The binder covered a surface made largely of β-strands, with their adjoining loops, on a lipid/polyisoprenoid-binding YceI-like domain-containing protein from Chryseobacterium. All structures were computed, and every effect on binding is a prediction drawn from them rather than a measurement.

Target sequence: MKIFLFLLFPFFTFYAQTNNFPLKDKDFSRIILNEKLGFEGEILDGKIEVIFVEVIKDSRKTENYSVKGTYTVNGKTLTCSGKLTFNHVFNVKDQPDQMLVFGDFYLNGTQPDIDDGIFKGKFRIQTTKELNSVNKSSNTTFKGVFENFESGKKVDFWFANFYHSDISKVIFK

Starting 69-residue minibinder: SLADLLEGLRVFIDVETGESFLLDAYFTPNEEELSKVKEPVIVEVVDEDGNLVEFILRPMTEDDVEEVN

Co-folded model of the target and the binder:
């Protein structure tokens, strides 16, 4: 009777293991750092700007990257740090030099302030397979929910880098 | 789901060449209008020389991608 219970535990443990990101040998830090463009977006109905100043690939769990930076909302800049965890890669069938890379992230405010809080959500990287620099075909988008530490208020946000800044030129026919 | 991961991505297809690229080369000022596009539509993009280039714009779907394992 006890022997059957021990066999069930090993099977449950193996099933619960984390997935493997298929590009653990690649370094996405330069794409995420994005020194040239920064990140812009919306939080509730206001503008947000995010700048990463440090992006470090973890040496053991190489799908993880630690980040440090700042976010600016309504002219007020606060410091933050967090983690990106990569999980999925897709090839784009009609553009074989392109890939879409996905993950989860959080950015925790690190400065005691009434407006401080935590960003949690998902990120998406569209890029070529040349990861040494940002190019005109690459874009990274972060999307999720920000929770203010003091009030507990939750608001939606997104922010992205834009390699091409002239998006006003698209005309619907 | 994969559909959720692809949400907001658009495919632009050059009408003359049939070549395609994803939206992140060109964002529009009206993301709400783009999110309402369900069927292929023709749009014009002004290139860096001021010329109008025609594209078919549509949502990206699961049929456009293949997961890497």
């Amino acid at each position: 009777m006890k022997i059957f219970l021990f066999l069930l535990f090993p099977f449950f443990t193996f099933y619960a293991q984390t997935n493997n990101f298929p590009l653990k040998d690649k370094d996405f830090s330069r794409i995420i750092l994005n020194e040239k463009l920064g990140f812009e977006g919306e939080i509730l109905d206001g503008k947000i700007e995010v700048i990463f100043v440090e992006v470090i690939k973890d040496s053991r769990k190489t799908e993880n990257y630690s980040v440090k930076g700042t976010y600016t909302v309504n002219g007020k800049t606060l410091t933050c740090s967090g983690k990106l965890t990569f999980n999925h890669v897709f090839n784009v069938k009609d553009q074989p030099d392109q890939m879409l890379v996905f993950g989860d992230f959080y950015l925790n405010g690190t400065q005691p302030d009434i407006d401080d809080g935590i960003f949690k959500g998902k990120f998406r990287i569209q890029t070529t397979k040349e990861l040494n620099s940002v190019n005109k075909s690459s874009n990274t988008t972060f999307k999720g929910v920000f929770e203010n530490f003091e009030s507990g208020k939750k608001v939606d946000f997104w922010f992205a880098n834009f390699y091409h800044s002239d998006i006003s030129k698209v005309i619907f026919k | 789901s994969l559909a959720d991961l692809l949400e907001g991505l658009r495919v632009f297809i050059d009408v003359e060449t049939g070549e395609s690229f994803l939206l992140d080369a060109y964002f529009t000022p009206n993301e709400e209008e783009l999110s309402k596009v369900k069927e292929p539509v023709i749009v014009e993009v002004v290139d860096e020389d001021g010329n109008l280039v025609e594209f078919i714009l549509r949502p990206m779907t699961e049929d456009d991608v293949e997961e890497v394992n």

Initially, the binder's first helix lay against target F90 and F102. Its third strand paired with target I171 and K173, and its C-terminal segment ran along target V89 to K93. Each variant was built on and compared with the reference, the best design up to that point. Mutated positions always belong to the binder.

## Variant 1

With L to M at position 22, predicted binding was comparable, and the reference was kept. In the second strand, leucine had rested against target V92 and Q126. Methionine retained both, reached target L100 and formed a backbone hydrogen bond to Q126, but binder M60 lost contact with V92. These changes may have offset each other.

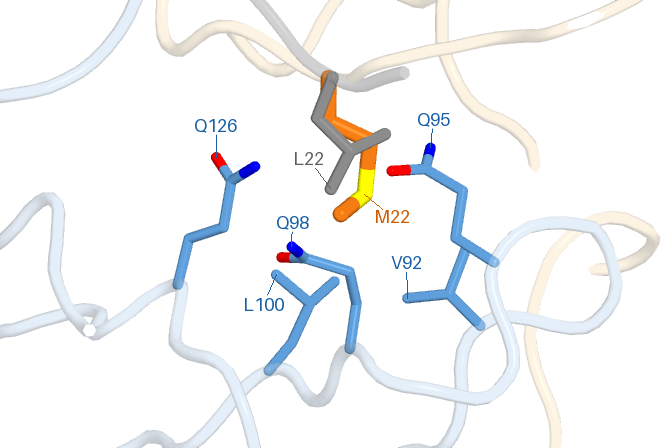
L to M at position 22 near target V92, L100 and Q126, with the old side chain gray, the new one orange and target residues blue. Dashes in these pictures mark polar contacts in a single prediction; the discussion ignores those that don't recur across predictions.

## Variant 2

For S to N at position 20 with V to E at position 46, computed binding was essentially unaltered, and neither was retained. Asparagine kept the second strand's backbone hydrogen bond to target Q95 and added another. Glutamate, in the third strand, lay against target K169 as valine had, without forming a salt bridge.

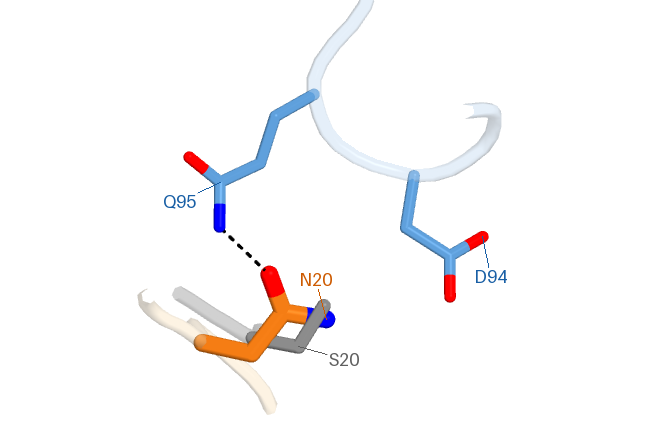
S to N at position 20, beside target D94 and Q95.

## Variant 3

Under F to D at position 27, the modelled interaction was favoured, and this became the reference. The loop phenylalanine had leaned on target F162. Aspartate preserved that contact and hydrogen-bonded to target N139, suggesting that a small polar group suited this partly polar patch. Binder E7 also gained a salt bridge to target K143.

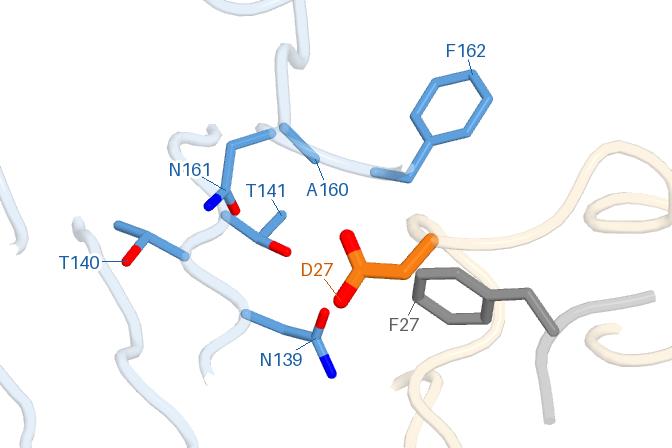
F to D at position 27 near target N139, T141 and F162, with the old binder superposed on the new pose.

## Variant 4

The binding outlook for F to T at position 21 was likely negative, and the mutation was dropped. Both residues only grazed target Q95, so the contacts did not explain the result. The aromatic ring may have supported the binder's own fold around the second strand.

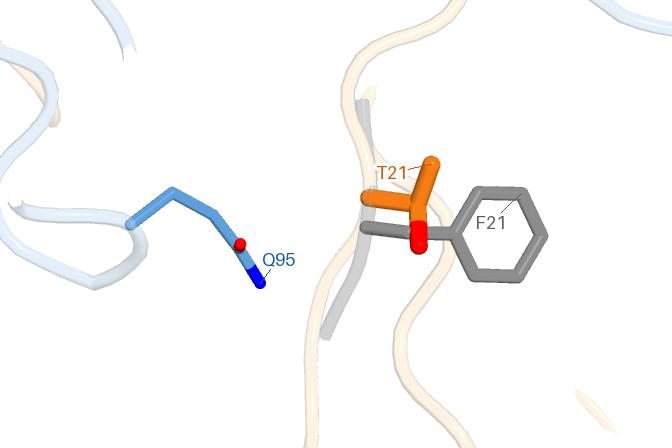
F to T at position 21, beside target Q95.

## Variant 5

With L to R at position 9 and T to S at position 28, predicted binding was poorer, and the reference stood. The first-strand leucine had lain against target L100 and R124. Arginine kept L100 and hydrogen-bonded to target Q126, but placed a positive charge beside R124, a plausible source of repulsion. In the loop, serine lost threonine's marginal contact with target F162.

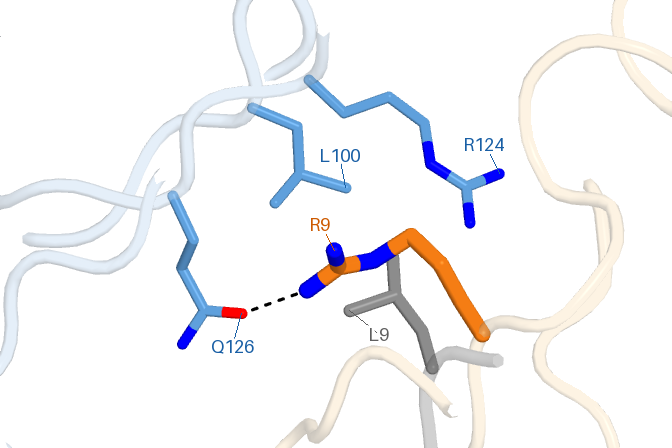
L to R at position 9, among target L100, R124 and Q126.

## Variant 6

For E to M at position 7, computed binding was weaker, and glutamate was kept. This loop position retained its backbone hydrogen bond to target R124, but uncharged methionine could not maintain the salt bridge to target K143. That loss, along with binder D27's lost packing against target N139, may account for the decline.

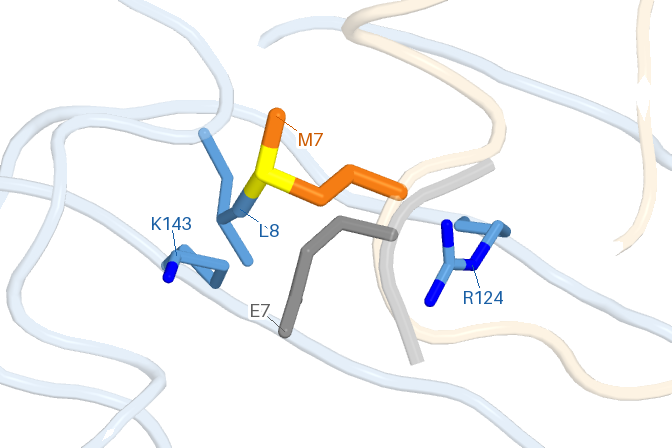
E to M at position 7, near target R124 and K143.

## Variant 7

Under L to F at position 22 with D to Y at position 24, the modelled interaction was disfavoured, and both were discarded. In the second strand, phenylalanine touched target V92 and Q126 as leucine had. Aspartate had made a salt bridge to target R124 and a hydrogen bond to target T141, whereas tyrosine lay against both and hydrogen-bonded to R124. Losing the charge pair was a possible cause, although neither mutation was tested alone.

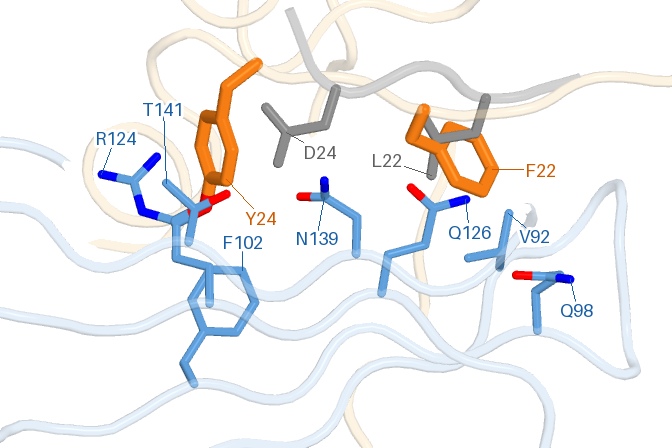
L to F at position 22 and D to Y at position 24, near target V92, R124, Q126 and T141.

## Variant 8

The predicted outlook for L to F at position 5 with V to E at position 65 was strongly negative, and the reference stood. The first-helix leucine had packed against target F102, and the fifth-strand valine against target F90. The variant could not be placed reliably on the target. Added bulk at one aromatic contact, charge at the other, or both may have been responsible.

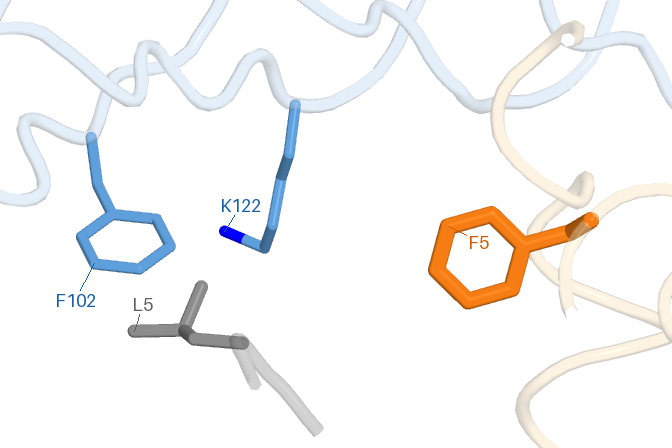
L to F at position 5 near target F102 and K122, superposed on the earlier design's pose.

## Variant 9

With D to E at position 63 and V to E at position 65, predicted binding was much poorer, and neither was retained. The loop aspartate had made a backbone hydrogen bond to target K93. The binding mode was again uncertain. Since the change at 63 was conservative, a charge facing the ring of target F90 seemed the likelier problem.

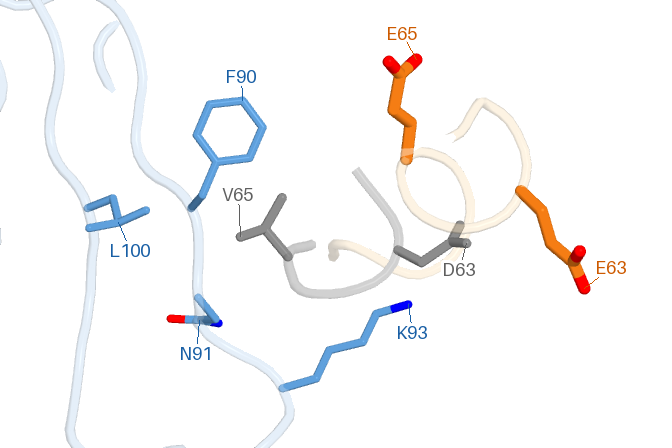
V to E at position 65 and D to E at position 63 near target F90 and K93, superposed on the earlier design's pose.

## Variant 10

For E to P at position 7 with Y to L at position 26, computed binding was weaker, and both loop mutations were dropped. Proline, which lacks an amide hydrogen and a charge, lost the hydrogen bond to target R124 and the salt bridge to target K143. Tyrosine had contacted target T141, K143 and W158 and hydrogen-bonded to K143, while the smaller leucine only brushed T141 and W158. Either loss could have mattered.

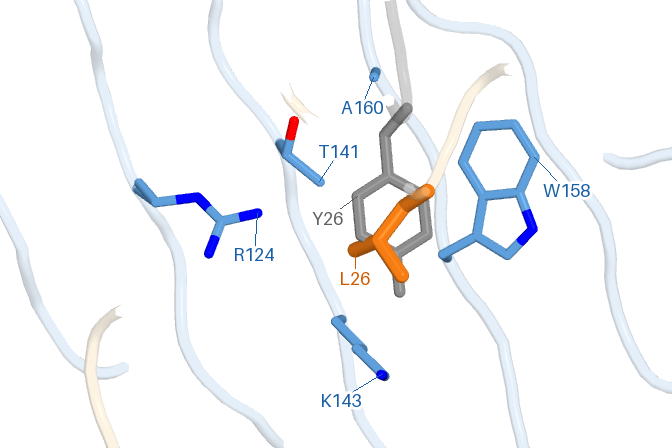
Y to L at position 26, near target T141, K143 and W158.

## Variant 11

Under L to R at position 22 with E to V at position 54, the modelled interaction was disfavoured, and the reference stood. Arginine stayed against target Q126 but left the nonpolar target V92. In the fourth strand, valine gave up glutamate's salt bridge to target K173 and found no stable partner. The two effects could not be separated.

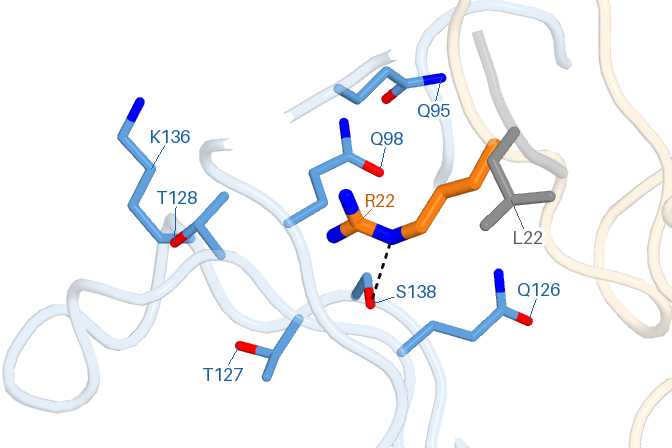
L to R at position 22, near target Q95, Q98 and Q126.

## Variant 12

The predicted outlook for V to F at position 46 with E to K at position 67 was strongly negative, and both were discarded. Valine had paired through its backbone with target K169, and glutamate had hydrogen-bonded to target H88 and lain against target F90. The binder shifted, leaving phenylalanine without a lasting contact and lysine just grazing target K129. Extra bulk or charge reversal may have unseated these strand contacts.

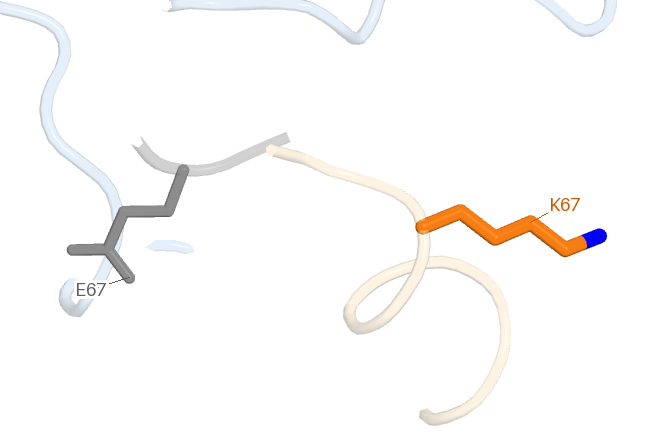
E to K at position 67, with the old binder superposed on the new pose and no target residue close enough to draw.

## Variant 13

With E to L at position 33, predicted binding was comparable, and glutamate was kept. In the second helix, leucine packed against target F172, which glutamate had only skimmed in the reference. Binder F12 meanwhile lost target V170, and binder V46 lost its backbone bond to target K169, possibly cancelling the gain.

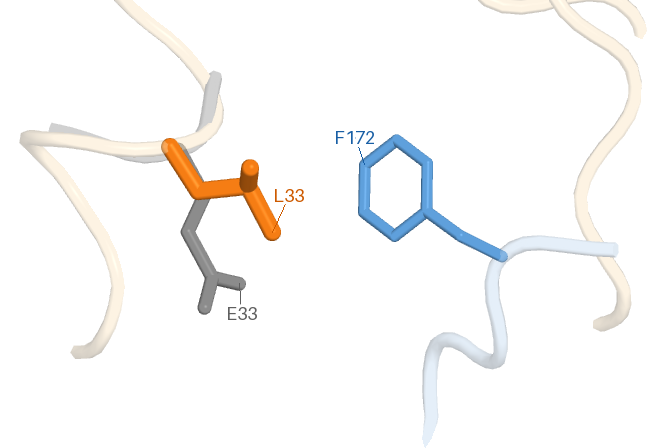
E to L at position 33, beside target F172.

## Variant 14

For Y to F at position 26 with I to W at position 42, computed binding was weaker, and neither was retained. Without the hydroxyl, residue 26 lost its hydrogen bond to target K143 and moved from target T141 and W158 to Y163. Tryptophan gained packing and backbone pairing with target K173, which the third-strand isoleucine had scarcely reached. That gain apparently did not outweigh the losses.

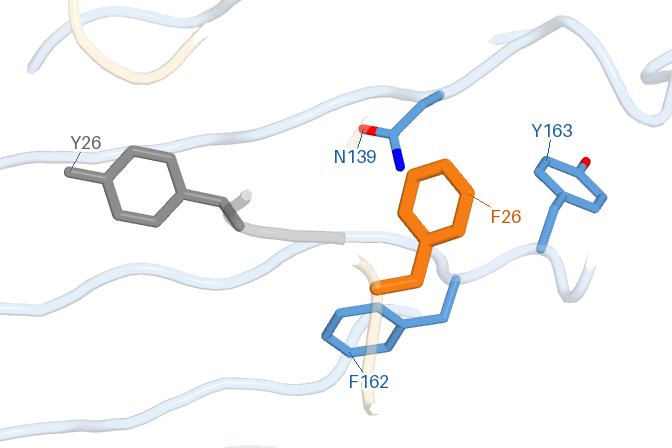
Y to F at position 26 near target F162 and Y163, with the old binder superposed on the new pose.

## Variant 15

Under D to L at position 63 with V to H at position 65, the modelled interaction was strongly disfavoured, and the reference stood. No dependable placement emerged, so the original contacts with target K93 and F90 could not be followed. As with glutamate, a larger, more polar residue at 65 may have fitted poorly against F90, though valine was never replaced alone.

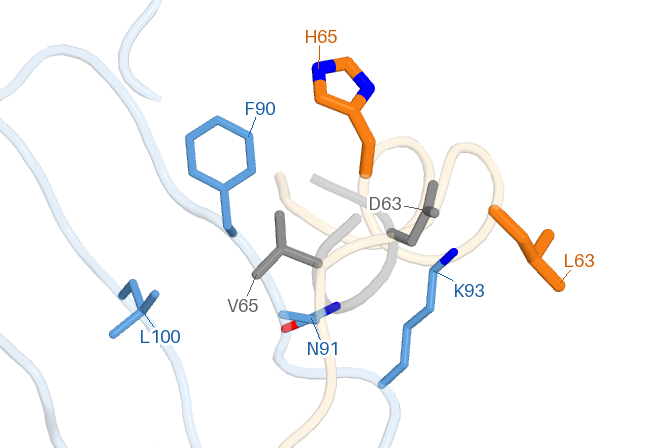
V to H at position 65 and D to L at position 63 near target F90 and K93, superposed on the earlier design's pose.

## Variant 16

The binding outlook for L to I at position 22 with L to R at position 23 was likely positive, and this became the reference. Isoleucine, whose branched side chain suits strands, kept target V92, touched target Q95 and made a backbone hydrogen bond to target Q126. Leucine at 23 had lacked a stable partner, whereas arginine formed a salt bridge to target D166. Either mutation may have contributed. The bridge from binder E7 to target K143 disappeared, suggesting it was not essential.

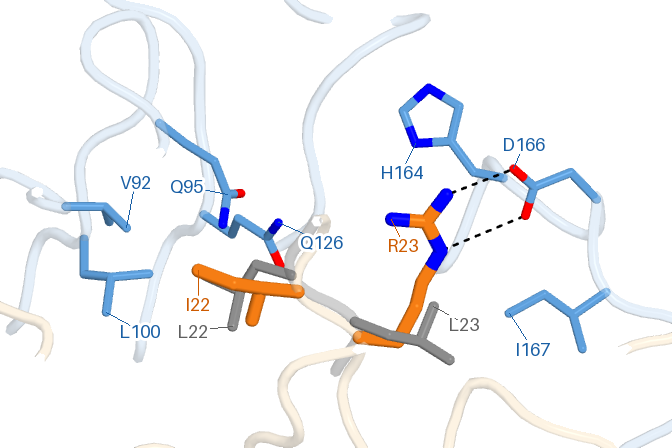
L to I at position 22 and L to R at position 23, near target V92, Q126 and D166.

## Variant 17

With L to I at position 34 and D to W at position 47, predicted binding was better, and both were carried forward. In the second helix, isoleucine met target V170 and F172 as leucine had. At the end of the third strand, tryptophan exchanged aspartate's backbone hydrogen bond to target S168 for packing against target D166 and I167. Broader packing and one fewer acid near D166 may have helped, but tryptophan's share was not isolated.

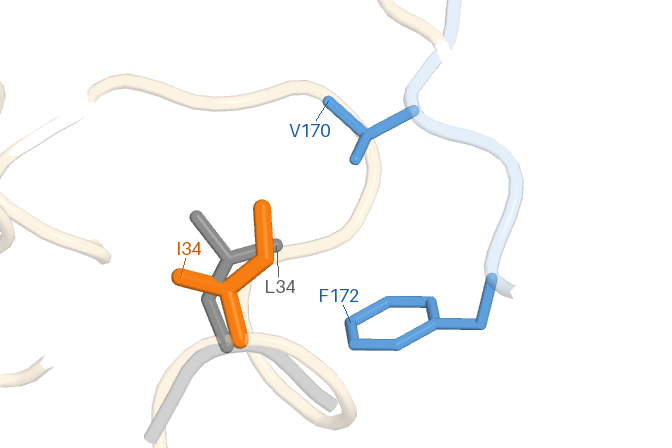
L to I at position 34, against target V170 and F172.

## Variant 18

For L to F at position 5 with E to D at position 66, computed binding was much weaker, and both were discarded. Leucine had contacted target F102 and R124, and the fifth-strand glutamate had paired through its backbone with target N91. The variant had no well-defined position on the target. Phenylalanine at 5 had now twice accompanied this result, suggesting crowding, although aspartate could also have destabilised the strand.

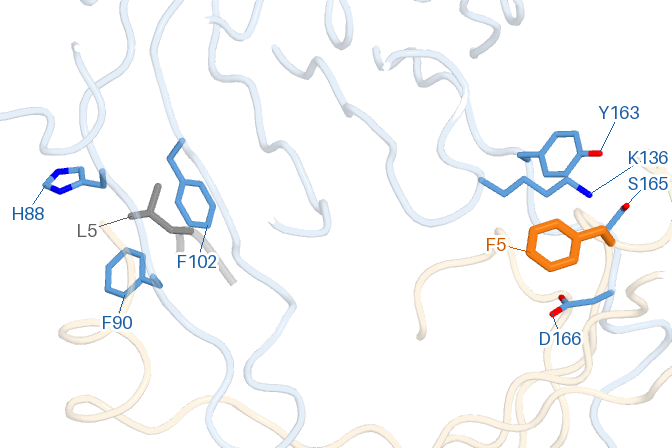
L to F at position 5 near target H88, F90 and F102, superposed on the earlier design's pose.

## Final design and target preferences

Variant 17 was the best design overall, with a confidently modelled interface and far better predicted binding than the start. It carried I22, R23, D27, I34 and W47.

Final sequence: SLADLLEGLRVFIDVETGESFIRDAYDTPNEEEISKVKEPVIVEVVWEDGNLVEFILRPMTEDDVEEVN

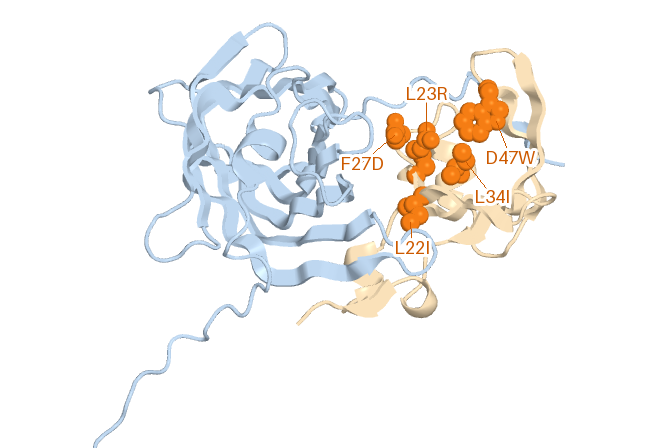
The final complex, with the target pale blue, the binder pale orange and side chains that differ from the start as orange spheres.

The predictions favoured backbone pairing along target V89 to K93 and D166 to I171, supported by aliphatic side chains. These were binder L2 and V65 on target F90, L5 on F102, L9 on L100, I22 on V92, and I34 and V43 on V170 and F172.

Around this packing, the favoured design set binder D24 against target R124, R23 against D166 and E54 against K173, with binder E67 hydrogen-bonded to target H88. Binder Y26 and W47 supplied aromatic surface against target W158 and I167, respectively. Aspartate at 27, which finally hydrogen-bonded to target H164, was the only gain isolated by a single mutation.

The predictions argued against threonine at 21 and methionine at 7. On the less certain evidence of paired mutations, they also disfavoured arginine at 9 or 22, replacement of D24 or Y26, and above all phenylalanine at 5, glutamate or histidine at 65, and phenylalanine at 46 combined with lysine at 67.